# A helical minibinder against an archaeal PadR domain

## The starting interface

The starting design is a 63-residue minibinder with three helices, set against an archaeal transcription regulator containing a PadR N-terminal domain. All structures and binding effects here are computed rather than measured, and may be mistaken.

Target sequence: MNDLKIHHVFRLYTLILLQEGEKTGYEIMDRIEENIGEKPSTSFIYPFLSDLEKRSLVSVEQGGRNKKIYSLTDDGNEFASEKLNSFGEILEASIQNQVEDCEKCGCEIYSGGYDTDGETYCCKHCASA

Starting design: SRRRLIARALTRLYRIMKKAEESDDEDDKEKARYAQKLLDLLDDPDGYDFEEGVELARKVLGN

Here is the predicted structure of the unmutated complex.
Amino acid sequence: MNDLKIHHVFRLYTLILLQEGEKTGYEIMDRIEENIGEKPSTSFIYPFLSDLEKRSLVSVEQGGRNKKIYSLTDDGNEFASEKLNSFGEILEASIQNQVEDCEKCGCEIYSGGYDTDGETYCCKHCASA
Amino acid sequence: SRRRLIARALTRLYRIMKKAEESDDEDDKEKARYAQKLLDLLDDPDGYDFEEGVELARKVLGN
């Protein structure tokens, strides 16, 4: 049984969606299905949202008939931004060595590249200038 | 474009891990293990090792 981390994807995507604005759990599940191709179960999404609420990362407004409207708090937006920015930097570094632009001159880099201070350049000259 | 990059990566990570649940292919299982490690690294309360994250992402998304 190796299902431990599949739901991490749903967690991070939920944060992306909440940064767009307030949403119901239904809207979150529908948007995830639209983009990832599978709808997360209610038995996953609502406990996660409840955990965020307990951690004061989201606030909840009742929308009648057991519909809850979730919004990121200020702490929640900061938490989401930190996670997503860190992930983005890792992803950019991981793929920029194939086809990417030099940070200094903008030339395309098809293979390799010269990394310095967390940025990628087409040659040592650009990296040291 | 960063947000789009993140969304695409999340979709790929999910599909890689989901495929491994239904596959007996060792390559699929290994990619899923790297995907899980990458996601765990981002949740580490002591912070994360950027270079390790890049290596994991390359193994699962960029190889």
């Amino acid at each position: 049984m190796n299902d431990l981390k599949i739901h991490h994807v749903f967690r991070l995507y939920t944060l992306i969606l909440l940064q767009e604005g307030e949403k119901t759990g239904y809207e979150i599940m529908d948007r995830i299905e639209e983009n990832i191709g599978e709808k997360p179960s209610t038995s996953f999404i609502y406990p996660f949202l409840s955990d965020l609420e307990k951690r004061s990362l989201v606030s909840v407004e009742q929308g009648g008939r057991n519909k809850k409207i979730y919004s990121l708090t200020d702490d929640g937006n900061e938490f989401a931004s930190e996670k997503l920015n860190s992930f983005g930097e890792i992803l950019e570094a991981s793929i920029q060595n194939q086809v990417e632009d030099c940070e200094k001159c903008g030339c395309e880099i098809y293979s390799g590249g010269y990394d310095t201070d967390g940025e990628t350049y087409c040659c040592k000259h650009c990296a040291s200038a | 474009s960063r947000r789009r990059l993140i969304a695409r990566a999340l979709t790929r990570l999910y599909r890689i891990m989901k495929k491994a649940e239904e596959s007996d292919d060792e390559d699929d299982k290994e990619k899923a293990r790297y995907a899980q490690k990458l996601l765990d690294l981002l949740d580490d309360p002591d912070g994360y090792d950027f270079e390790e994250g890049v290596e994991l992402a390359r193994k699962v998304l960029g190889n």

Binder helix 1 lies across a largely hydrophobic surface that includes the target's Val9, Leu12, Tyr13, Phe87 and Leu91. The binder's Arg2 forms a salt bridge with target Glu92 at one end, and its Tyr14 hydrogen-bonds to target Glu38 at the other. Helix 2 meets target Phe87 and the segment near the target's N-terminus, while helix 3 rests against the target helix bearing Ile90, Ala93 and Ser94. Substitutions always refer to the binder, and each variant is built on and compared with the running best, initially the starting design.

## Helix 1 and its surroundings

The first variant combines I6V, T11V and Y48M, and it is a better predicted binder. In helix 1, the smaller Val6 keeps target Leu84 and Phe87, gives up Ile16 and Gly88, and picks up Leu91. Val11 touches target Ile36 as threonine did, with a methyl replacing the hydroxyl, which plausibly suits that nonpolar partner. In the loop before helix 3, Met48 loses the tyrosine's hydrogen bond to target Ser86 and its contact with Ile90. No single substitution can be credited, and all three enter the running best.

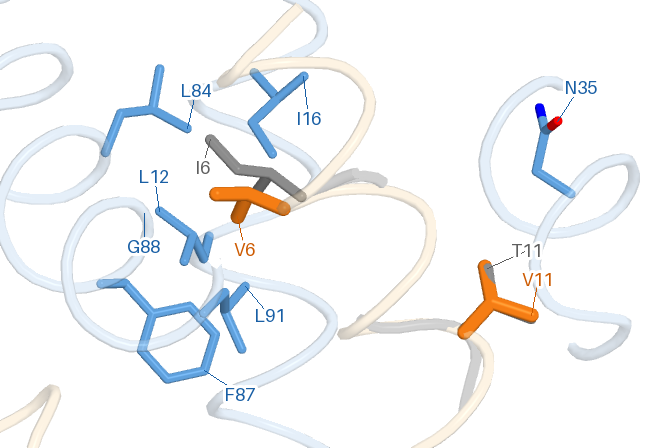
I6V and T11V near target Leu12, Ile16, Leu84, Phe87 and Leu91, with old side chains gray, new ones orange and target residues blue. In every panel, a dashed line is a polar contact in that particular model; the text follows the consensus of the predictions, so the two can differ.

With Y14H, predicted affinity rises. Histidine preserves the tyrosine's hydrogen bond to target Glu38 and its contacts with Val9 and Ile36, while trading Ile6 for Phe10. Helix 2 also settles differently: the binder's Gln36 now hydrogen-bonds to the backbone of target His7, and its Leu42 reaches target Ile6. The gain may come from the ring's new seating, from these neighboring adjustments, or both. His14 is carried forward.

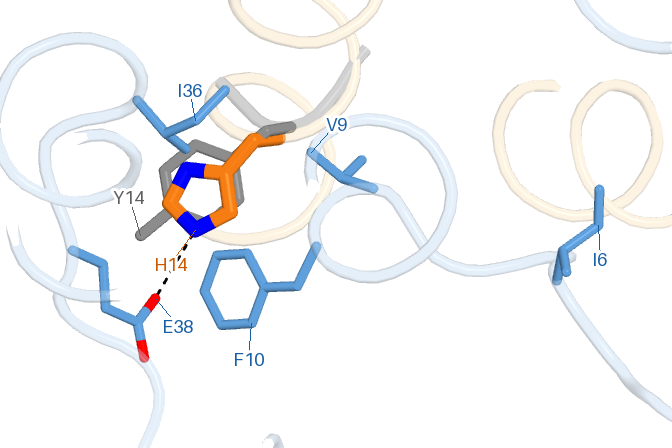
Y14H among target Ile6, Val9, Phe10, Ile36 and Glu38.

A7R is predicted to be harmless, with no clear benefit. Alanine touches only target Tyr13, whereas arginine also extends along Ile16 and forms a salt bridge with Glu20. Exposed salt bridges often yield little, because both charges shed water and a flexible side chain loses freedom. That may apply here, and the binder's Arg3 also loses its contact with target Ile16. The running best is unchanged.

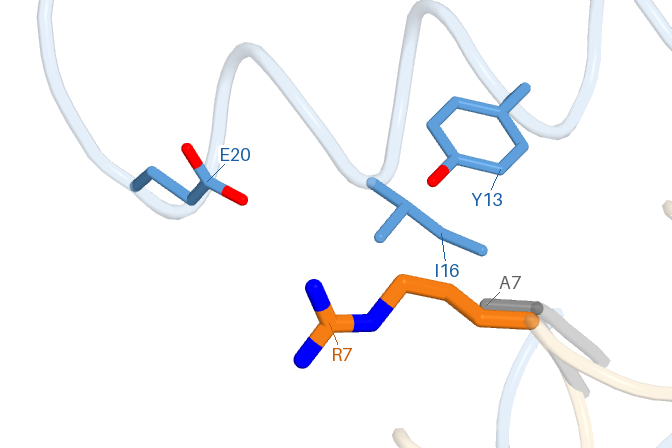
A7R beside target Tyr13, Ile16 and Glu20.

Pairing A7R with G53A is predicted to stabilize the complex. Arg7 makes the same contacts as in the previous variant. In helix 3, Gly53 only grazes target Ile90, but alanine puts a methyl group against it, and alanine also favors a helix more than glycine does. Since A7R alone makes little difference, G53A is the likely source of the gain, although it may depend on its partner. Both join the running best.

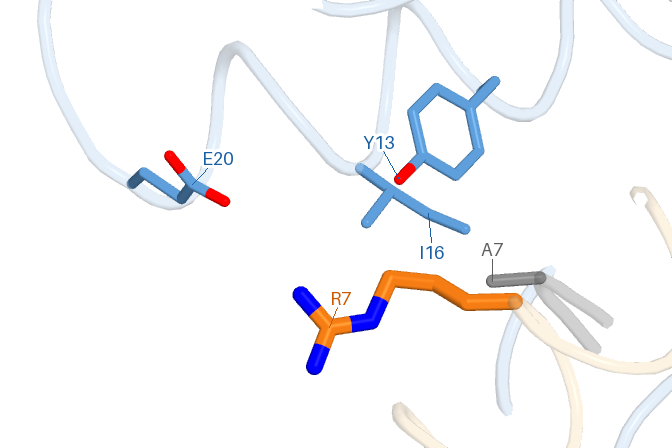
A7R with target Tyr13, Ile16 and Glu20.

L5F gives a poorer predicted binder. Near the start of helix 1, phenylalanine retains the leucine's contacts with target Leu91 and Glu92 and adds Ile95. However, the binder's Val6 loses target Leu91, and its Arg58 loses a hydrogen bond to the backbone of target Ala93. The larger, rigid ring probably disturbs the fit of its neighbors, so Leu5 stays.

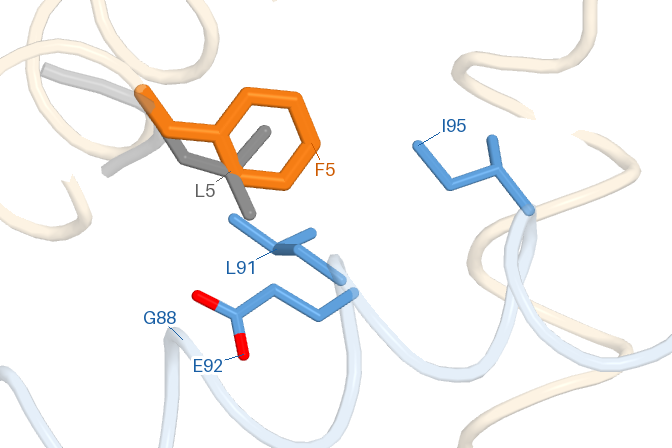
L5F next to target Gly88, Leu91, Glu92 and Ile95.

## Helices 2 and 3 and the rim of the interface

Predicted affinity falls sharply when Q36D, D40E and F50E are made together. Asp36 touches target Lys5 but lacks the glutamine's hydrogen bond to the His7 backbone, and position 40 remains marginal. In helix 3, Phe50 had covered target Glu89, Ile90 and Ala93, whereas Glu50 has no lasting partner and the whole binder sits differently. Replacing an aromatic ring with a carboxylate beside a nonpolar patch and another glutamate is a plausible cause, but the three effects cannot be separated. None is kept.

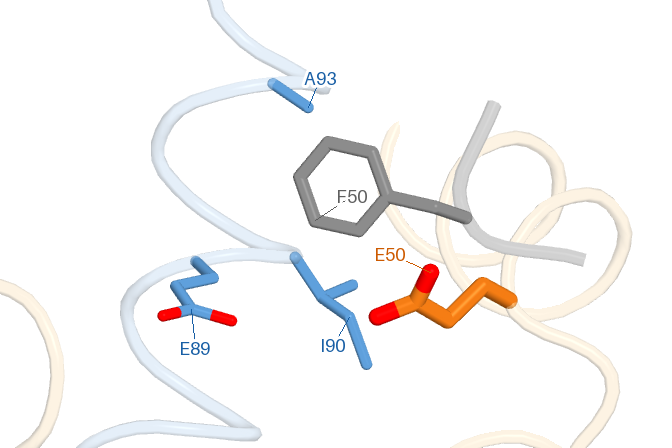
F50E opposite target Glu89, Ile90 and Ala93.

G62N leaves predicted affinity about where it was. The position lies in the binder's C-terminal tail, where neither glycine nor asparagine holds on to the target. An amide here presumably just meets solvent, and the running best keeps Gly62.

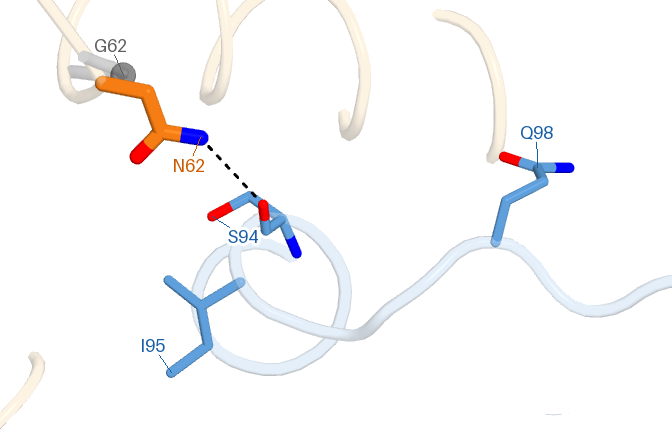
G62N with target Ser94, Ile95 and Gln98.

The combination of M17Y and K31R is predicted to be harmful. Met17 in helix 1 has no persistent target partner in the running best, while tyrosine reaches target Leu4, Lys5 and Ile6. At the same time the binder's His14 loses its close fit against target Val9, Phe10 and Glu38. Position 31 in helix 2 stays out of the interface with either side chain. The tyrosine may be buying peripheral contacts at the cost of more useful ones, and the pair is dropped.

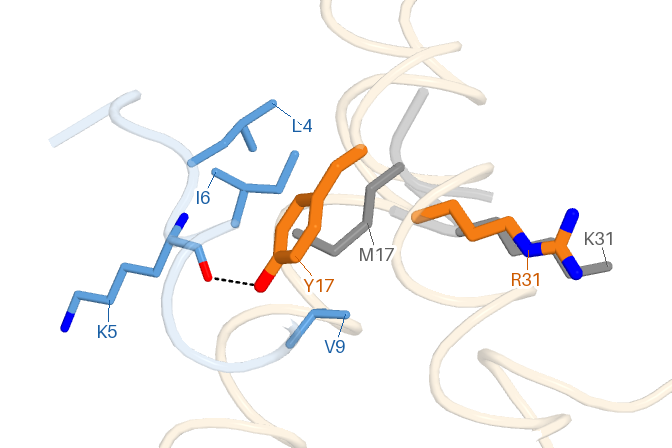
M17Y and K31R, shown with target Leu4, Lys5, Ile6 and Val9.

L13I together with K31R is predicted to be neutral. In helix 1, Leu13 touches target Phe87, and isoleucine touches Val9 instead, apparently an even exchange of hydrophobic partners. Arg31 again stays clear of the target. Its tolerance here points toward Tyr17 as the trouble in the previous variant. Neither substitution is adopted.

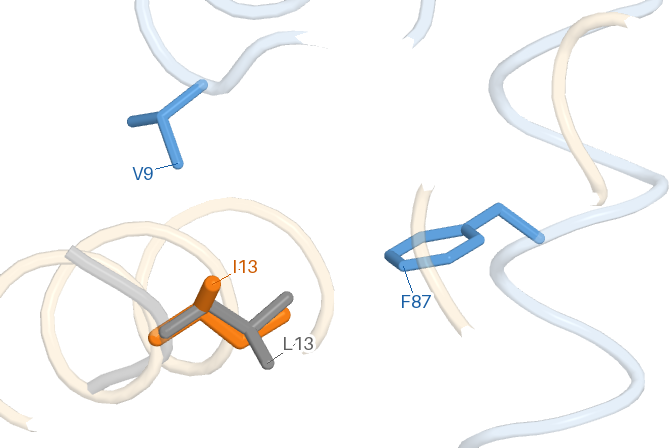
L13I near target Val9 and Phe87.

Predicted affinity hardly moves with D46E. This residue sits in the loop after helix 2, and neither acid engages the target. Adding a methylene while keeping the charge probably matters little there, so Asp46 remains.

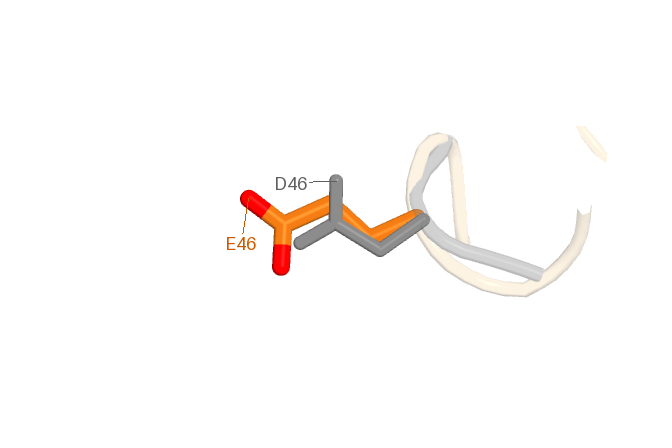
D46E, with no target residue near enough to be drawn.

## Around the target's N-terminal segment

H14W with L42I is neither a better nor a poorer predicted binder. Tryptophan covers the same target residues as histidine, including Phe10, but makes no hydrogen bond to Glu38. In helix 2, Ile42 keeps the leucine's contacts with target Ile6, His7, Leu12 and Phe87 and its backbone hydrogen bond to Lys83, and the binder's Asp43 gains a salt bridge with that lysine. Position 14 thus seems to have room for a large ring, though gains may be offsetting the lost hydrogen bond. The running best stands.

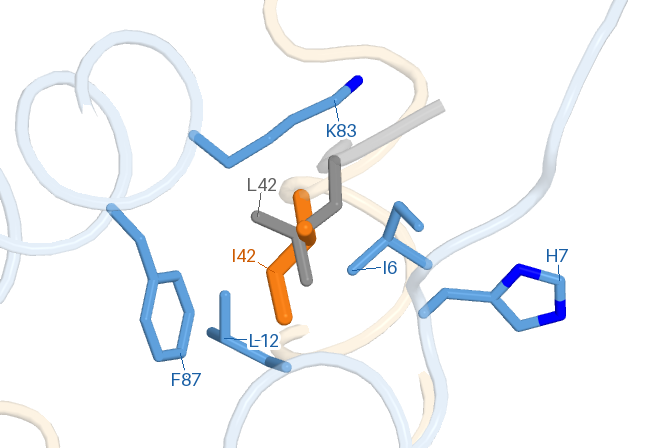
L42I among target Ile6, His7, Leu12, Lys83 and Phe87.

M17Y combined with D40E is predicted to destabilize the complex. Tyr17 now reaches only target Ile6, and Glu40 loses the aspartate's faint contact with target His7. As in the other Tyr17 variant, the binder's His14 parts from target Val9. The repetition suggests that tyrosine interferes with His14, one helical turn away, although M17Y is never tested alone. Both substitutions are set aside.

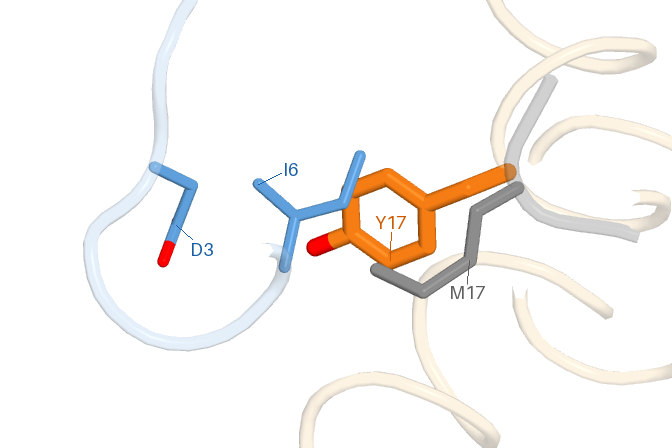
M17Y beside target Asp3 and Ile6.

On its own, L13I has no appreciable effect on predicted affinity. The side chain again swaps target Phe87 for Val9, while the binder's Val6 picks up Phe87. Either leucine isomer appears to serve on this continuous hydrophobic surface, and Leu13 is retained.

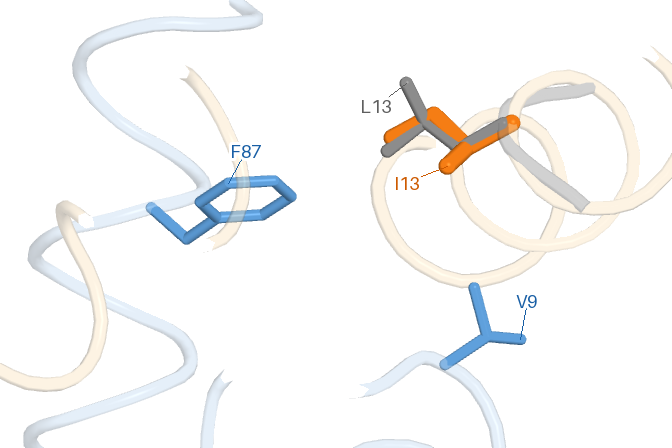
L13I with target Val9 and Phe87.

## Polar contacts and the start of helix 1

The double charge reversal R2E and R7E is predicted to be harmless. Glu2 gives up the arginine's hydrogen bond to target Asn85 and salt bridge with Glu92. Glu7 keeps target Tyr13 but loses Ile16 and the salt bridge with Glu20. The binder's Arg3 takes over the pairing with Glu20, which may compensate in part. As with A7R alone, these salt bridges seem to count for little. The running best keeps both arginines.

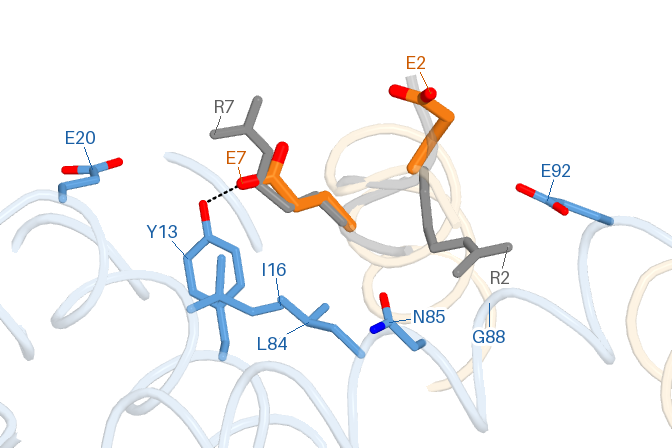
R2E and R7E with target Tyr13, Ile16, Glu20, Asn85 and Glu92.

D43Q makes the design a poorer predicted binder. At the end of helix 2, Asp43 lies against target Lys5, Ile6 and His7, hydrogen-bonding to the backbone of the latter two and to the His7 side chain. Glutamine replaces this network with a hydrogen bond to the backbone of target Leu4 and a contact with His8. A short carboxylate is well suited to accepting hydrogen bonds from successive backbone NH groups, and the longer, neutral amide probably cannot match that geometry. Asp43 stays.

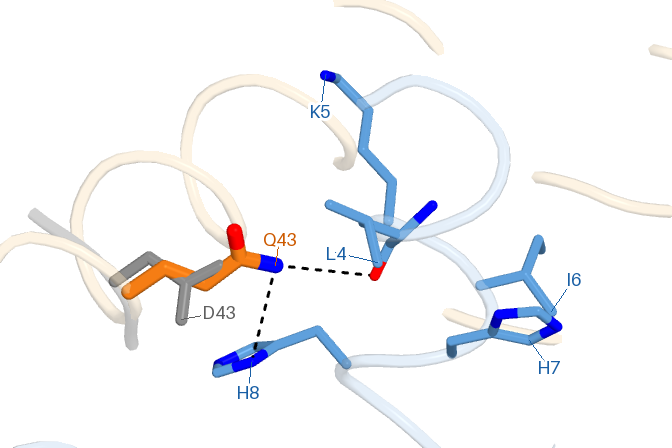
D43Q along target Leu4, Lys5, Ile6, His7 and His8.

When V6T and A9L are combined, predicted affinity falls. Thr6 touches target Leu84 and Leu91 just as valine does, and Leu9 touches Leu91 just as alanine does, so their partners alone do not explain the result. A hydroxyl among leucines may be costly to bury, or the bulkier Leu9 may crowd the binder's Leu5, which loses target Leu91. Neither substitution is carried forward.

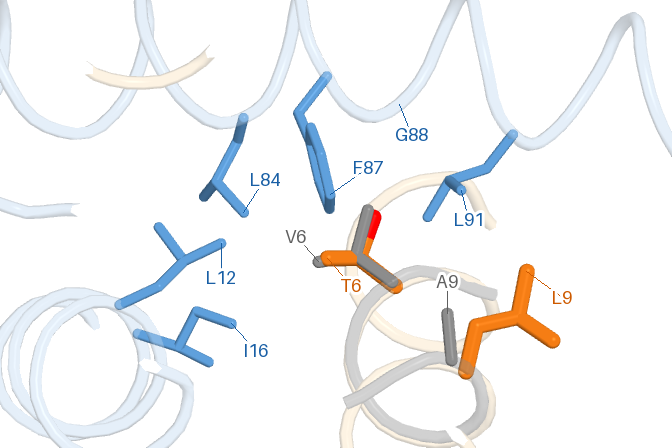
V6T and A9L near target Leu12, Ile16, Leu84, Phe87 and Leu91.

## The resulting complex

The best design overall carries I6V, A7R, T11V, Y14H, Y48M and G53A. It is a far better predicted binder than the starting design, and its interface is modelled with confidence.

Final design: SRRRLVRRALVRLHRIMKKAEESDDEDDKEKARYAQKLLDLLDDPDGMDFEEAVELARKVLGN

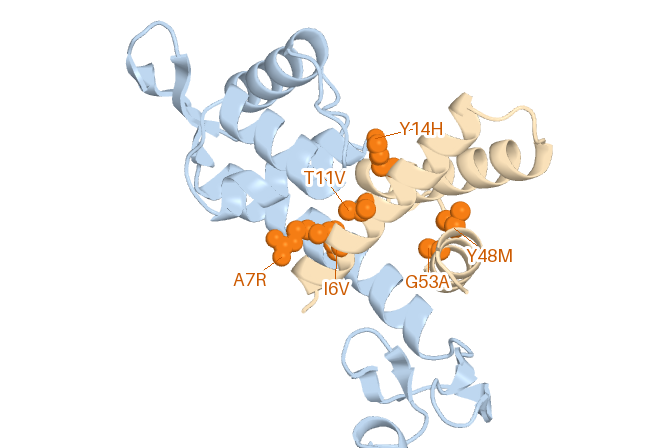
The whole final complex, with the target pale blue, the binder pale orange and the side chains that differ from the start as orange spheres.

## What the predictions favor

The predictions favor modest nonpolar side chains along binder helix 1. Leu5, Val6 and Ala9 gather around target Leu91, Leu10 covers target Val9, Leu12 and Tyr13, and Val11 meets target Ile36. Leucine or isoleucine serves at binder positions 13 and 42. At position 14, histidine is favored over tyrosine, with tryptophan tolerated alongside L42I.

On helix 2, the favored residues are polar ones that fit the target's N-terminal backbone: Asp43 most clearly, and probably Gln36. On helix 3, Phe50, Ala53 and Val54 provide nonpolar cover for target Ile90. The arginines at binder positions 2 and 7 appear replaceable, and the substitutions tried at 31, 46 and 62 seem to matter little.

The substitutions to avoid are phenylalanine at binder position 5 and glutamine at 43. On the weaker evidence of combined variants, the predictions also disfavor tyrosine at 17, glutamate at 50, and threonine at 6 paired with leucine at 9. On this target, an added contact is not enough to raise predicted affinity, and it is best judged by what happens to the contacts around it.